Engineer: What is the target?

Analyst: It is the DnaB helicase-like N-terminal domain of a protein from an unclassified member of the Acidobacteriota. DnaB helicases unwind DNA during bacterial replication.
Target sequence: MPTREEILATEAKVLQAMCAGTPEGTVWDQGMLLLGAYPFQDVIHQLIFDTLQEINTDLPAVIRQQLAARLTRKGFPAVDTEKFLAASVLAGEEAVALMKKLREWSRGEVRPDATVR

Engineer: Where does the binder sit, and what is it?

Analyst: On a mostly helical face. The target offers a greasy patch, with W28, M32, L33 and L34, beside a basic stretch, with K100, R103 and R107. Loop residues such as G36, N56 and L59 line the edge. The binder is a nanobody, numbered sequentially along the chain shown.
Starting binder: QVQLQESGGGLVQAGGSLRLSCAASGSSFSIDAAGWYRQAPGKQRELVAHSNIDGGNLYADSVKGRFTISRDNAKNTVYLQMNSLKPEDTAVYYCNALIETRSGYLTLYWGQGTQVTVSS

Here is the predicted structure of the unmutated complex.
């Protein structure tokens, strides 16, 4: 089981890749598909994901233009958007693998095999 | 290889309904997640609906309450039921899917698109 710190760091990396793209291209579509039902553990992370869905584009230039303004209109002007808009260093395949891990980790919290005594 | 094929598009009067289908074909695969997108002339492509194996169905605000995504795993088919159609729903509709093959990797596939035209 991952630590909370590991989960939050992974959420941030995935959101950065969705906002800014990767060197190979955008992963916004994959993020929406894989994480649509994923419960982000950080409230700001959930807010960013929801805002990405509302912007409804995979184009990093449009996301850059709109993210802070939309967060401000929602009542969250203090969110530090710059760290999510900075260029991602993840390969596109790495970003998708992390999205898959987040989803698997969220399922693993209900496993019954921790009953060994 | 996996192929996605949309069907069910056409011309319909405002207020009407259409059901789009997206059939996945190929050997030895499973659909992890699927979505419907649309693009009208001169506009950006937009996500309409998506569904994943963990039970989340999400919709664009412009279609909530009118459109329903569903899937039939036995047929490897994803559906979009579109009710109360409006002229602004006129677009080419595309399905996509994240599909896991024997390699264990998820690959994103797109369909060719199907035209939906809603007349006033």
């Amino acid at each position: 089981m991952p630590t909370r710190e590991e989960i939050l760091a992974t959420e941030a990396k995935v959101l950065q890749a969705m906002c800014a793209g990767t060197p190979e291209g955008t992963v916004w579509d994959q993020g929406m598909l894989l994480l649509g039902a994923y419960p982000f553990q950080d409230v700001i992370h959930q807010l960013i994901f929801d805002t990405l869905q509302e912007i409804n584009t995979d184009l990093p230039a449009v996301i850059r233009q709109q993210l802070a303004a939309r967060l401000t209109r929602k009542g969250f002007p203090a969110v530090d958007t710059e760290k999510f808009l900075a260029a991602s260093v993840l390969a596109g395949e790495e970003a998708v693998a992390l999205m898959k891990k987040l989803r698997e980790w969220s399922r693993g919290e209900v496993r019954p095999d921790a009953t060994v005594r | 290889q996996v192929q996605l094929q949309e069907s069910g598009g056409g011309l319909v009067q405002a207020g009407g309904s259409l059901r789009l289908s997206c059939a996945a074909s190929g050997s030895s695969f499973s659909i992890d997640a699927a979505g419907w997108y649309r693009q009208a002339p001169g506009k950006q492509r937009e996500l309409v609906a998506h569904s994943n194996i963990d039970g989340g169905n999400l919709y664009a605000d412009s279609v909530k309450g009118r459109f329903t995504i569903s899937r039939d795993n036995a047929k490897n088919t994803v559906y979009l039921q579109m009710n109360s159609l409006k002229p602004e729903d006129t677009a080419v509709y595309y399905c996509n899917a994240l599909i896991e093959t024997r390699s264990g990797y998820l690959t994103l596939y797109w369909g060719q698109g199907t035209q939906v035209t809603v007349s006033s």

Engineer: What holds the starting design there?

Analyst: In the model, binder D32 and D54 form salt bridges with the target's arginines, and E100 forms one with K100. Binder L98 and L106 cover the greasy patch. Each effect discussed here rests on how a structure prediction model scores the interface, so structures and outcomes alike are computed, not measured. The starting design is the first reference.

Engineer: Begin with A33G/G56I. In CDR1, A33 packs against the target's L33; in CDR2, G56 only grazes A37. Explain what the pair does to binding.

Analyst: It is predicted to impair binding severely, so the reference stays. The model finds no reliable placement for this variant, so there are no new contacts to read. Glycine gives up the small greasy side chain facing L33, and isoleucine adds bulk near A37; either could matter, and the pair doesn't separate them.

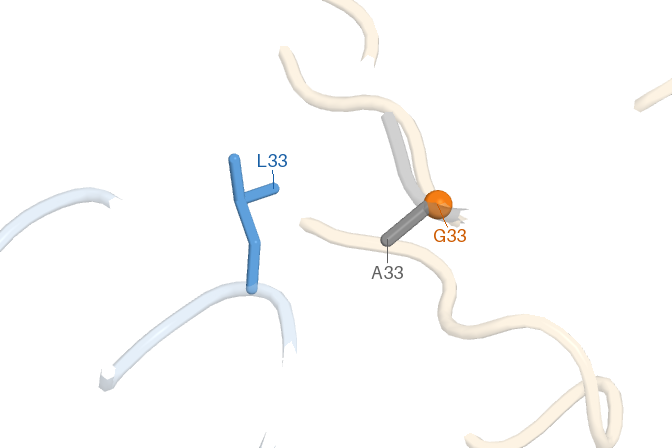
A33G in orange over the old side chain in gray, with the target's L33 in blue; the variant is laid onto the earlier design's pose. Only one of the repeated predictions is pictured each time, with dashes for its possible hydrogen bonds; the text goes by what most predictions agree on, which may be fewer bonds.

Engineer: A basic question: what does G35A/N52V/D54N/Y59R do to affinity for the target? The N52 side chain hydrogen-bonds to the backbone of L33, and D54 bridges R103 and R107. G35 and Y59 have only slight contact, with L33 and Q53.

Analyst: It is predicted to reduce it, and the reference is kept. Again no trustworthy pose emerges. A likely reason is lost polarity and charge: valine's side chain cannot hydrogen-bond, and asparagine cannot form a salt bridge with arginine. With four changes together, the blame can't be assigned.

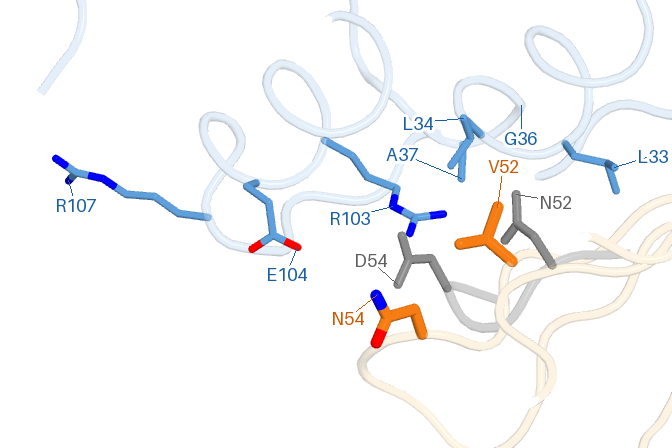
N52V and D54N, with target residues including L33, R103 and R107.

Engineer: If we make S28G, do we lose affinity? S28 is in CDR1 and has no steady contact with the target.

Analyst: No, predicted affinity is about the same, and the reference doesn't change. G28 makes no steady contact either, which fits a position that plays little direct part.

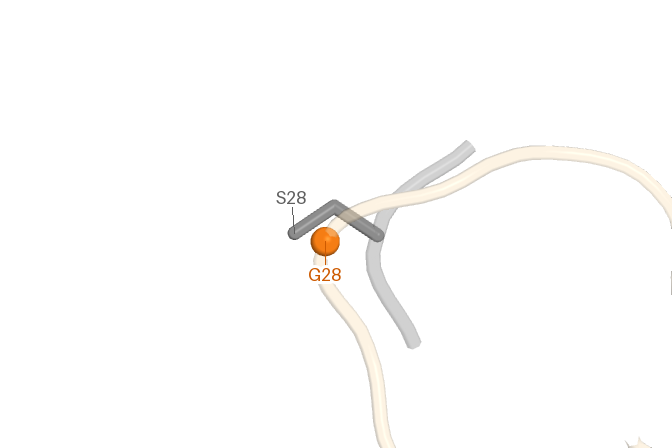
S28G in CDR1, with no target residue close enough to be drawn.

Engineer: Predict the consequence of Y105K/L108M for target engagement. Both are in CDR3. Y105 touches nothing steadily, while L108 lightly touches D29, Q30 and L33.

Analyst: Probably stronger engagement, so both changes are carried forward in a new reference. K105 now forms a salt bridge with the target's E93, and M108 packs on D29 and Q30. The new pairing of opposite charges is a plausible source of the gain, though the two changes arrive together.

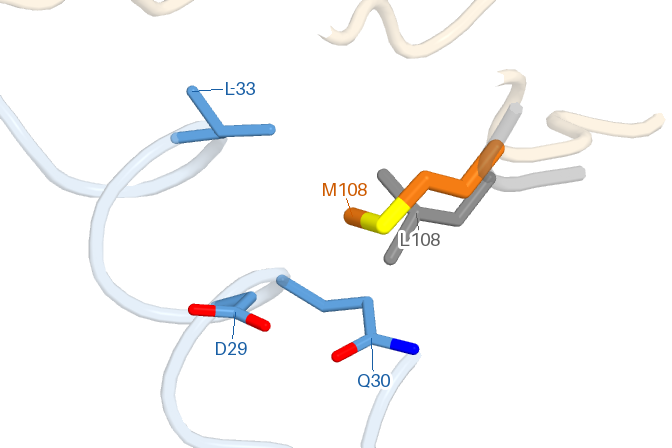
L108M, with the target's D29, Q30 and L33.

Engineer: Does the N52T/K105Y/T107S/M108I variant weaken or strengthen the association? N52 still bonds to the backbone of L33, K105 pairs with E93, M108 packs on D29 and Q30, and T107 has no steady contact.

Analyst: It is expected to weaken it greatly, and none of the four is kept. The pose shifts: Y105 moves onto V116 and R117, I108 packs on Q30 and L33, T52 only brushes G36, and S107 remains without steady contact. D54 also loses its salt bridges with R103 and R107, and L58 its packing on G36. Fewer charge pairs may explain the drop, but not which change causes it.

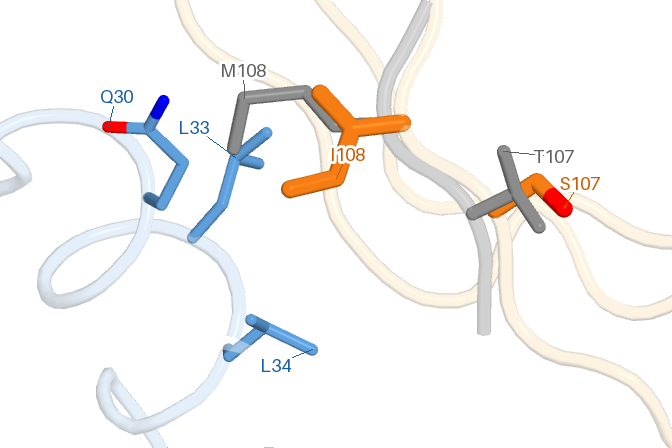
M108I and T107S, with the target's Q30, L33 and L34; the old binder is laid onto the new pose.

Engineer: Now G56I alone. G56 is still only grazing A37. Explain what it does to binding.

Analyst: The prediction is a large impairment, so G56 stays in the reference. No dependable pose is found. Isoleucine is far bulkier than glycine, which may be hard to accommodate in this version of the binder. The change is damaging here by itself, so the role of A33G in the first variant remains open.

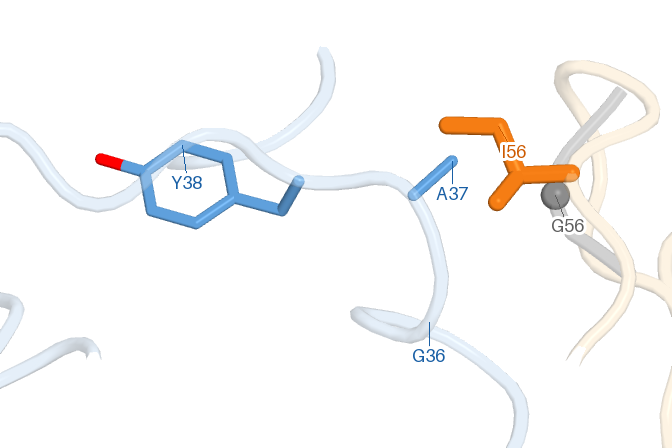
G56I, with the target's G36, A37 and Y38; the variant is laid onto the earlier design's pose.

Engineer: What does D54Y do to affinity? D54 bridges R103 and R107 and also packs on R107.

Analyst: It is predicted to reduce it sharply, and D54 is retained. The model offers no firm pose. Tyrosine is larger and has no negative charge to pair with the two arginines, a likely reason for the loss.

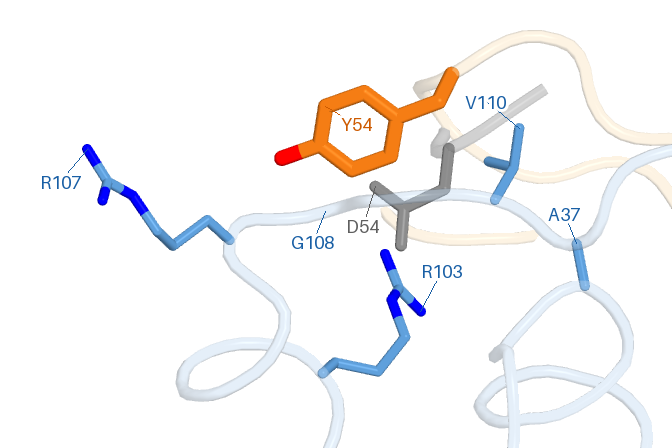
D54Y, with target residues including A37, R103 and R107.

Engineer: If we make R102S, do we lose affinity? R102 is in CDR3 and has no steady contact.

Analyst: No, the prediction is that we gain it, and S102 joins the reference. S102 has no steady contact either, so the contacts don't explain the improvement.

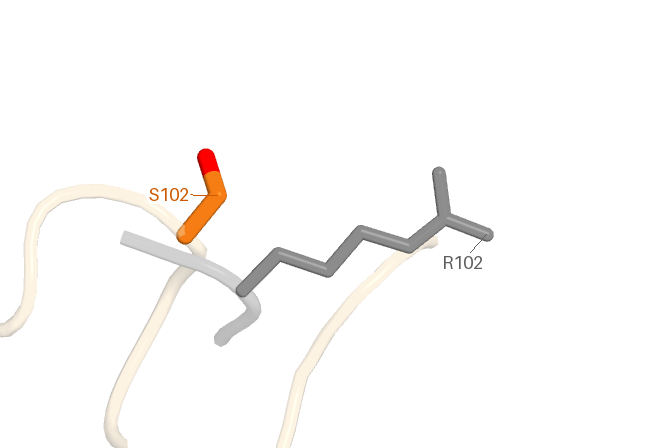
R102S in CDR3, with no target residue close enough to be drawn.

Engineer: Predict the consequence of D32A for target engagement. D32, in CDR1, forms a salt bridge with R103.

Analyst: Probably much weaker engagement, so D32 remains. No clear pose is recovered. Alanine has no charge to offer R103, which is the simplest explanation.

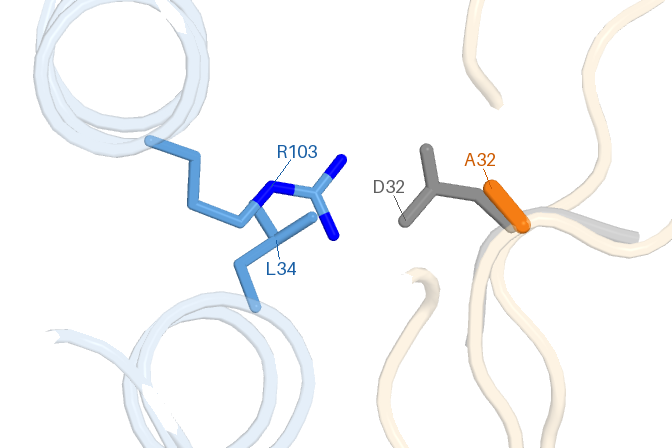
D32A, with the target's L34 and R103; the variant is laid onto the earlier design's pose.

Engineer: D32N keeps nearly the same size but drops the charge. Does it weaken or strengthen the association?

Analyst: It is predicted to weaken it, again by a large margin, and the reference is unchanged. This variant also lacks a confident placement. Since asparagine is so close to aspartate in size, the result points to the negative charge as what matters at this stage.

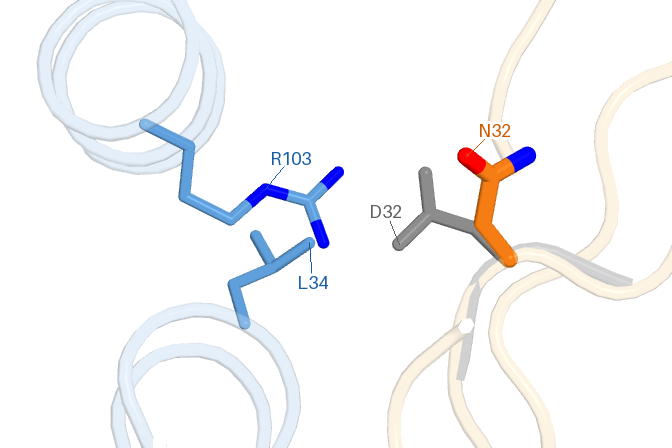
D32N, with the target's L34 and R103; the variant is laid onto the earlier design's pose.

Engineer: Explain what A33G/G56I/L58N/T101D does to binding. A33 packs on L33, G56 grazes A37, L58 packs on G36 and Q53, and T101 has no steady contact.

Analyst: It is predicted to enhance binding, and all four changes enter the reference. The new residues themselves make little contact: G33 lightly touches L33, I56 A37 and N58 Q53, while D101 touches nothing steadily. Elsewhere, Y37 gains packing on D58, and H50 gains packing on W28 and a hydrogen bond to D29. D32 loses its salt bridge with R103, L47 its packing on M32, and H50 its bond to the backbone of M32. So I56 is tolerated in this company, though the contacts don't show which partner helps.

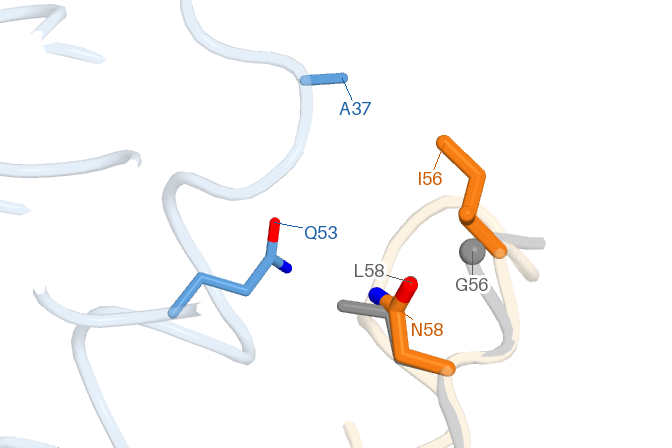
L58N and G56I, with the target's A37 and Q53; the old binder is laid onto the new pose.

Engineer: What does N52S/D54E/L98Y/L106E do to affinity? In the current reference, N52 packs on L33, D54 bridges R103, L98 packs on Q30, L33 and L34, and L106 packs on L34, V96 and K100.

Analyst: It is predicted to reduce it greatly, and all four original residues stay. No convincing pose results. D54E preserves the negative charge, so charge loss there is not the answer. Placing a charged glutamate where L106 meets L34 and V96 is a plausible fault, but the variant doesn't isolate it.

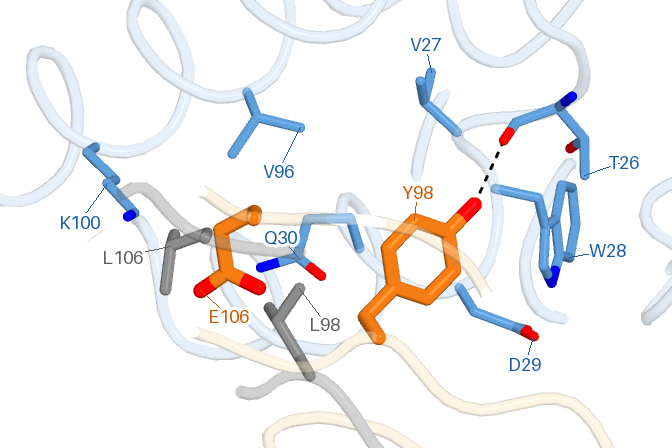
L98Y and L106E, with target residues including W28, Q30, V96 and K100.

Engineer: If we make M108L, do we lose affinity? M108 packs on D29 and Q30.

Analyst: No, the model expects a gain, and L108 is carried forward. This restores the starting residue at 108, now alongside K105. Leucine packs on the same D29 and Q30, so the listed contacts don't account for the difference.

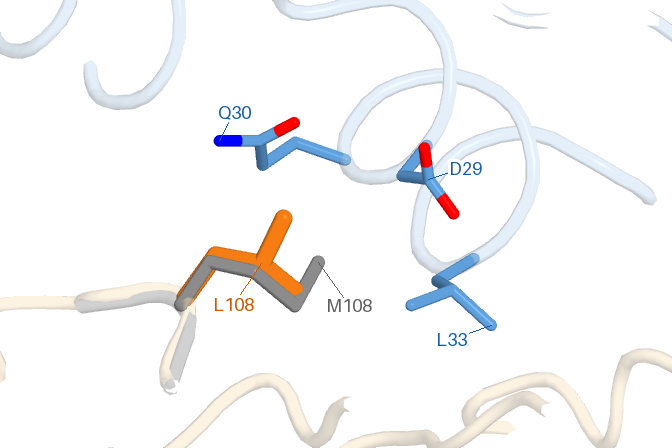
M108L, with the target's D29, Q30 and L33.

Engineer: Predict the consequence of G33E/N58Y/G104Y/L106Y for target engagement. G33 lightly touches L33, N58 has no steady contact, the G104 backbone hydrogen-bonds to K100, and L106 packs on L34, V96 and K100.

Analyst: Probably far weaker engagement, so the reference holds. The pose is different, despite new contacts: E33 bridges R103, Y104 packs on G92, E93 and V96, and Y106 keeps its packing while its backbone bonds to Q30. Y58 still touches nothing steadily. Large side chains replacing two glycines may disturb the fit, but the four changes can't be untangled.

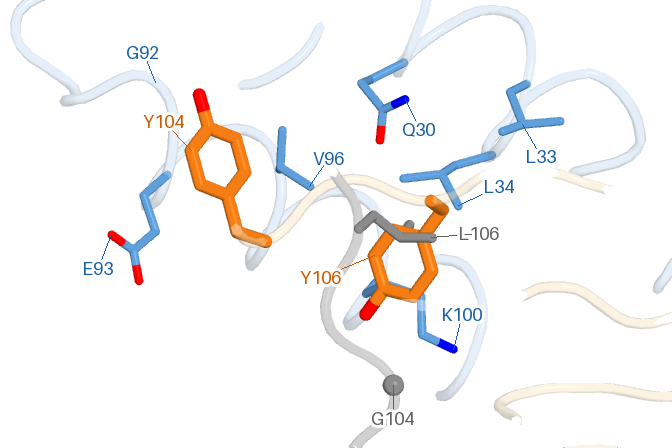
L106Y and G104Y, with target residues including L34, E93, V96 and K100.

Engineer: Does the L108N variant weaken or strengthen the association? L108 packs on D29 and Q30.

Analyst: It is predicted to weaken it strongly, and L108 stays. There is no reliable pose to inspect. Asparagine is similar in size to leucine but polar, so the loss of greasy character is the likely problem.

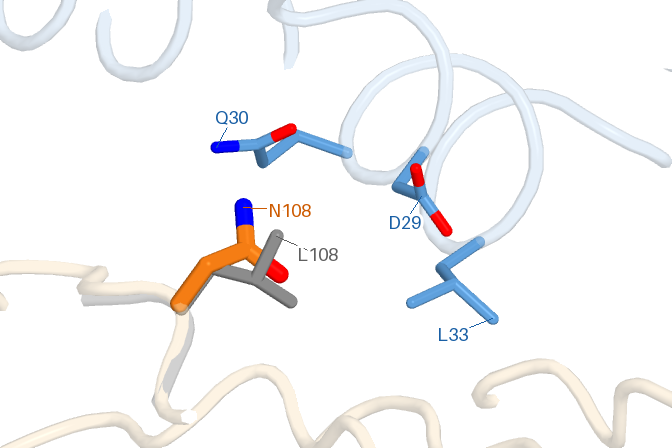
L108N, with the target's D29, Q30 and L33; the variant is laid onto the earlier design's pose.

Engineer: Explain what Y59W does to binding. Y59, in CDR2, has no steady contact in this reference.

Analyst: It is predicted to impair binding, and Y59 is kept. W59 has no steady contact either, but the surroundings rearrange. Salt bridges appear from D32 to R103, R45 to D29 and D54 to R107, while Y37 loses its packing on D58 and H50 its contacts with W28 and D29. This mixed exchange doesn't clearly explain the loss.

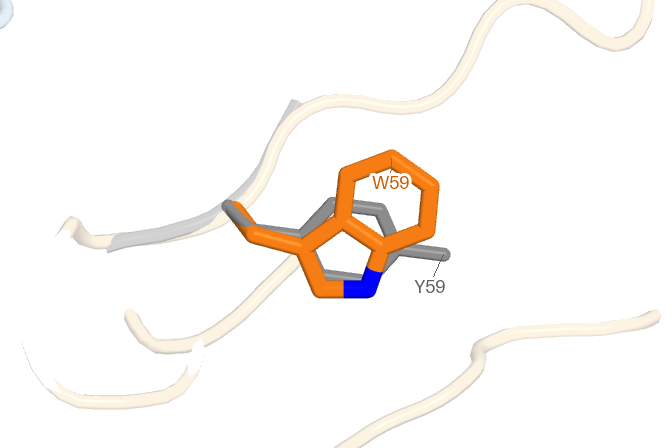
Y59W, with no target residue close enough to be drawn; the old binder is laid onto the new pose.

Engineer: What does N58L/L108F do to affinity? N58 has no steady contact, and L108 packs on D29 and Q30.

Analyst: It is predicted to reduce it by a wide margin, so neither change is adopted. The model gives no settled pose. Phenylalanine is greasy but larger and aromatic, so its bulk may be poorly accommodated, though L58 could contribute too.

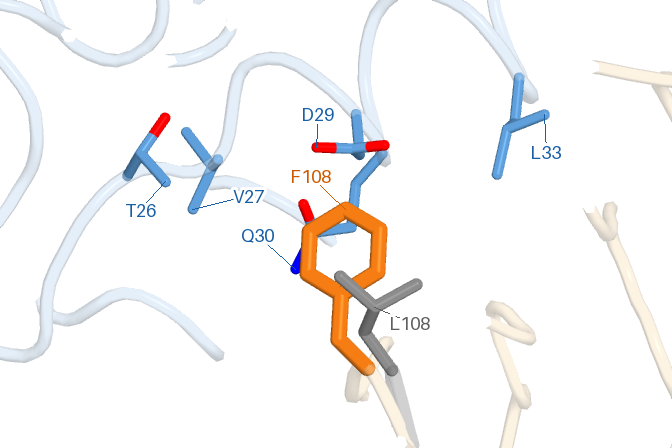
L108F, with target residues including D29, Q30 and L33; the variant is laid onto the earlier design's pose.

Engineer: Which design stands as the overall best?

Analyst: The reference that gained L108. It differs from the start by A33G, G56I, L58N, T101D, R102S and Y105K, and its predicted binding is far better.
Final binder: QVQLQESGGGLVQAGGSLRLSCAASGSSFSIDGAGWYRQAPGKQRELVAHSNIDGINNYADSVKGRFTISRDNAKNTVYLQMNSLKPEDTAVYYCNALIEDSSGKLTLYWGQGTQVTVSS

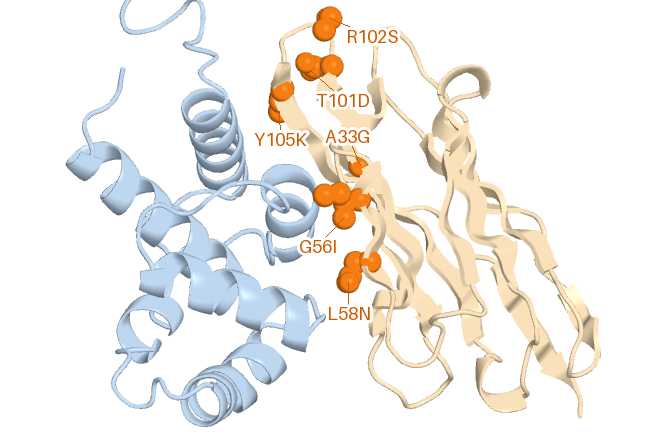
The whole final complex, with the target in pale blue, the binder in pale orange and the side chains that differ from the start as orange spheres.

Engineer: So what does this target want from a binder?

Analyst: The predictions favor greasy CDR3 side chains on the helical patch. L98 and L106 cover L33, L34 and V96, though they are only tested alongside other changes. At 108, leucine does best, methionine is workable, and polar asparagine is strongly disfavored; isoleucine and phenylalanine appear only in losing combinations.

The basic stretch favors acids. D54 faces R103, and replacing it with tyrosine alone is costly; E100 pairs with K100 but is never varied. D32 matters in an earlier reference, yet its salt bridge is absent from the final model, so its present value is uncertain. K105 suits the acidic E93, and that pairing remains in the final design, although K105 is never tested alone.

Near the target's D29, the final model uses Y37, H50 and N96 for hydrogen bonds, all untested by substitution. N52 packs on L33, and its replacements occur only in losing groups.

What to avoid is removing charge opposite the arginines, putting polarity at 108, or adding bulk at 56 without compensating changes. Nor is a residue without contacts automatically free to change: S28G is neutral, R102S helps and Y59W hurts.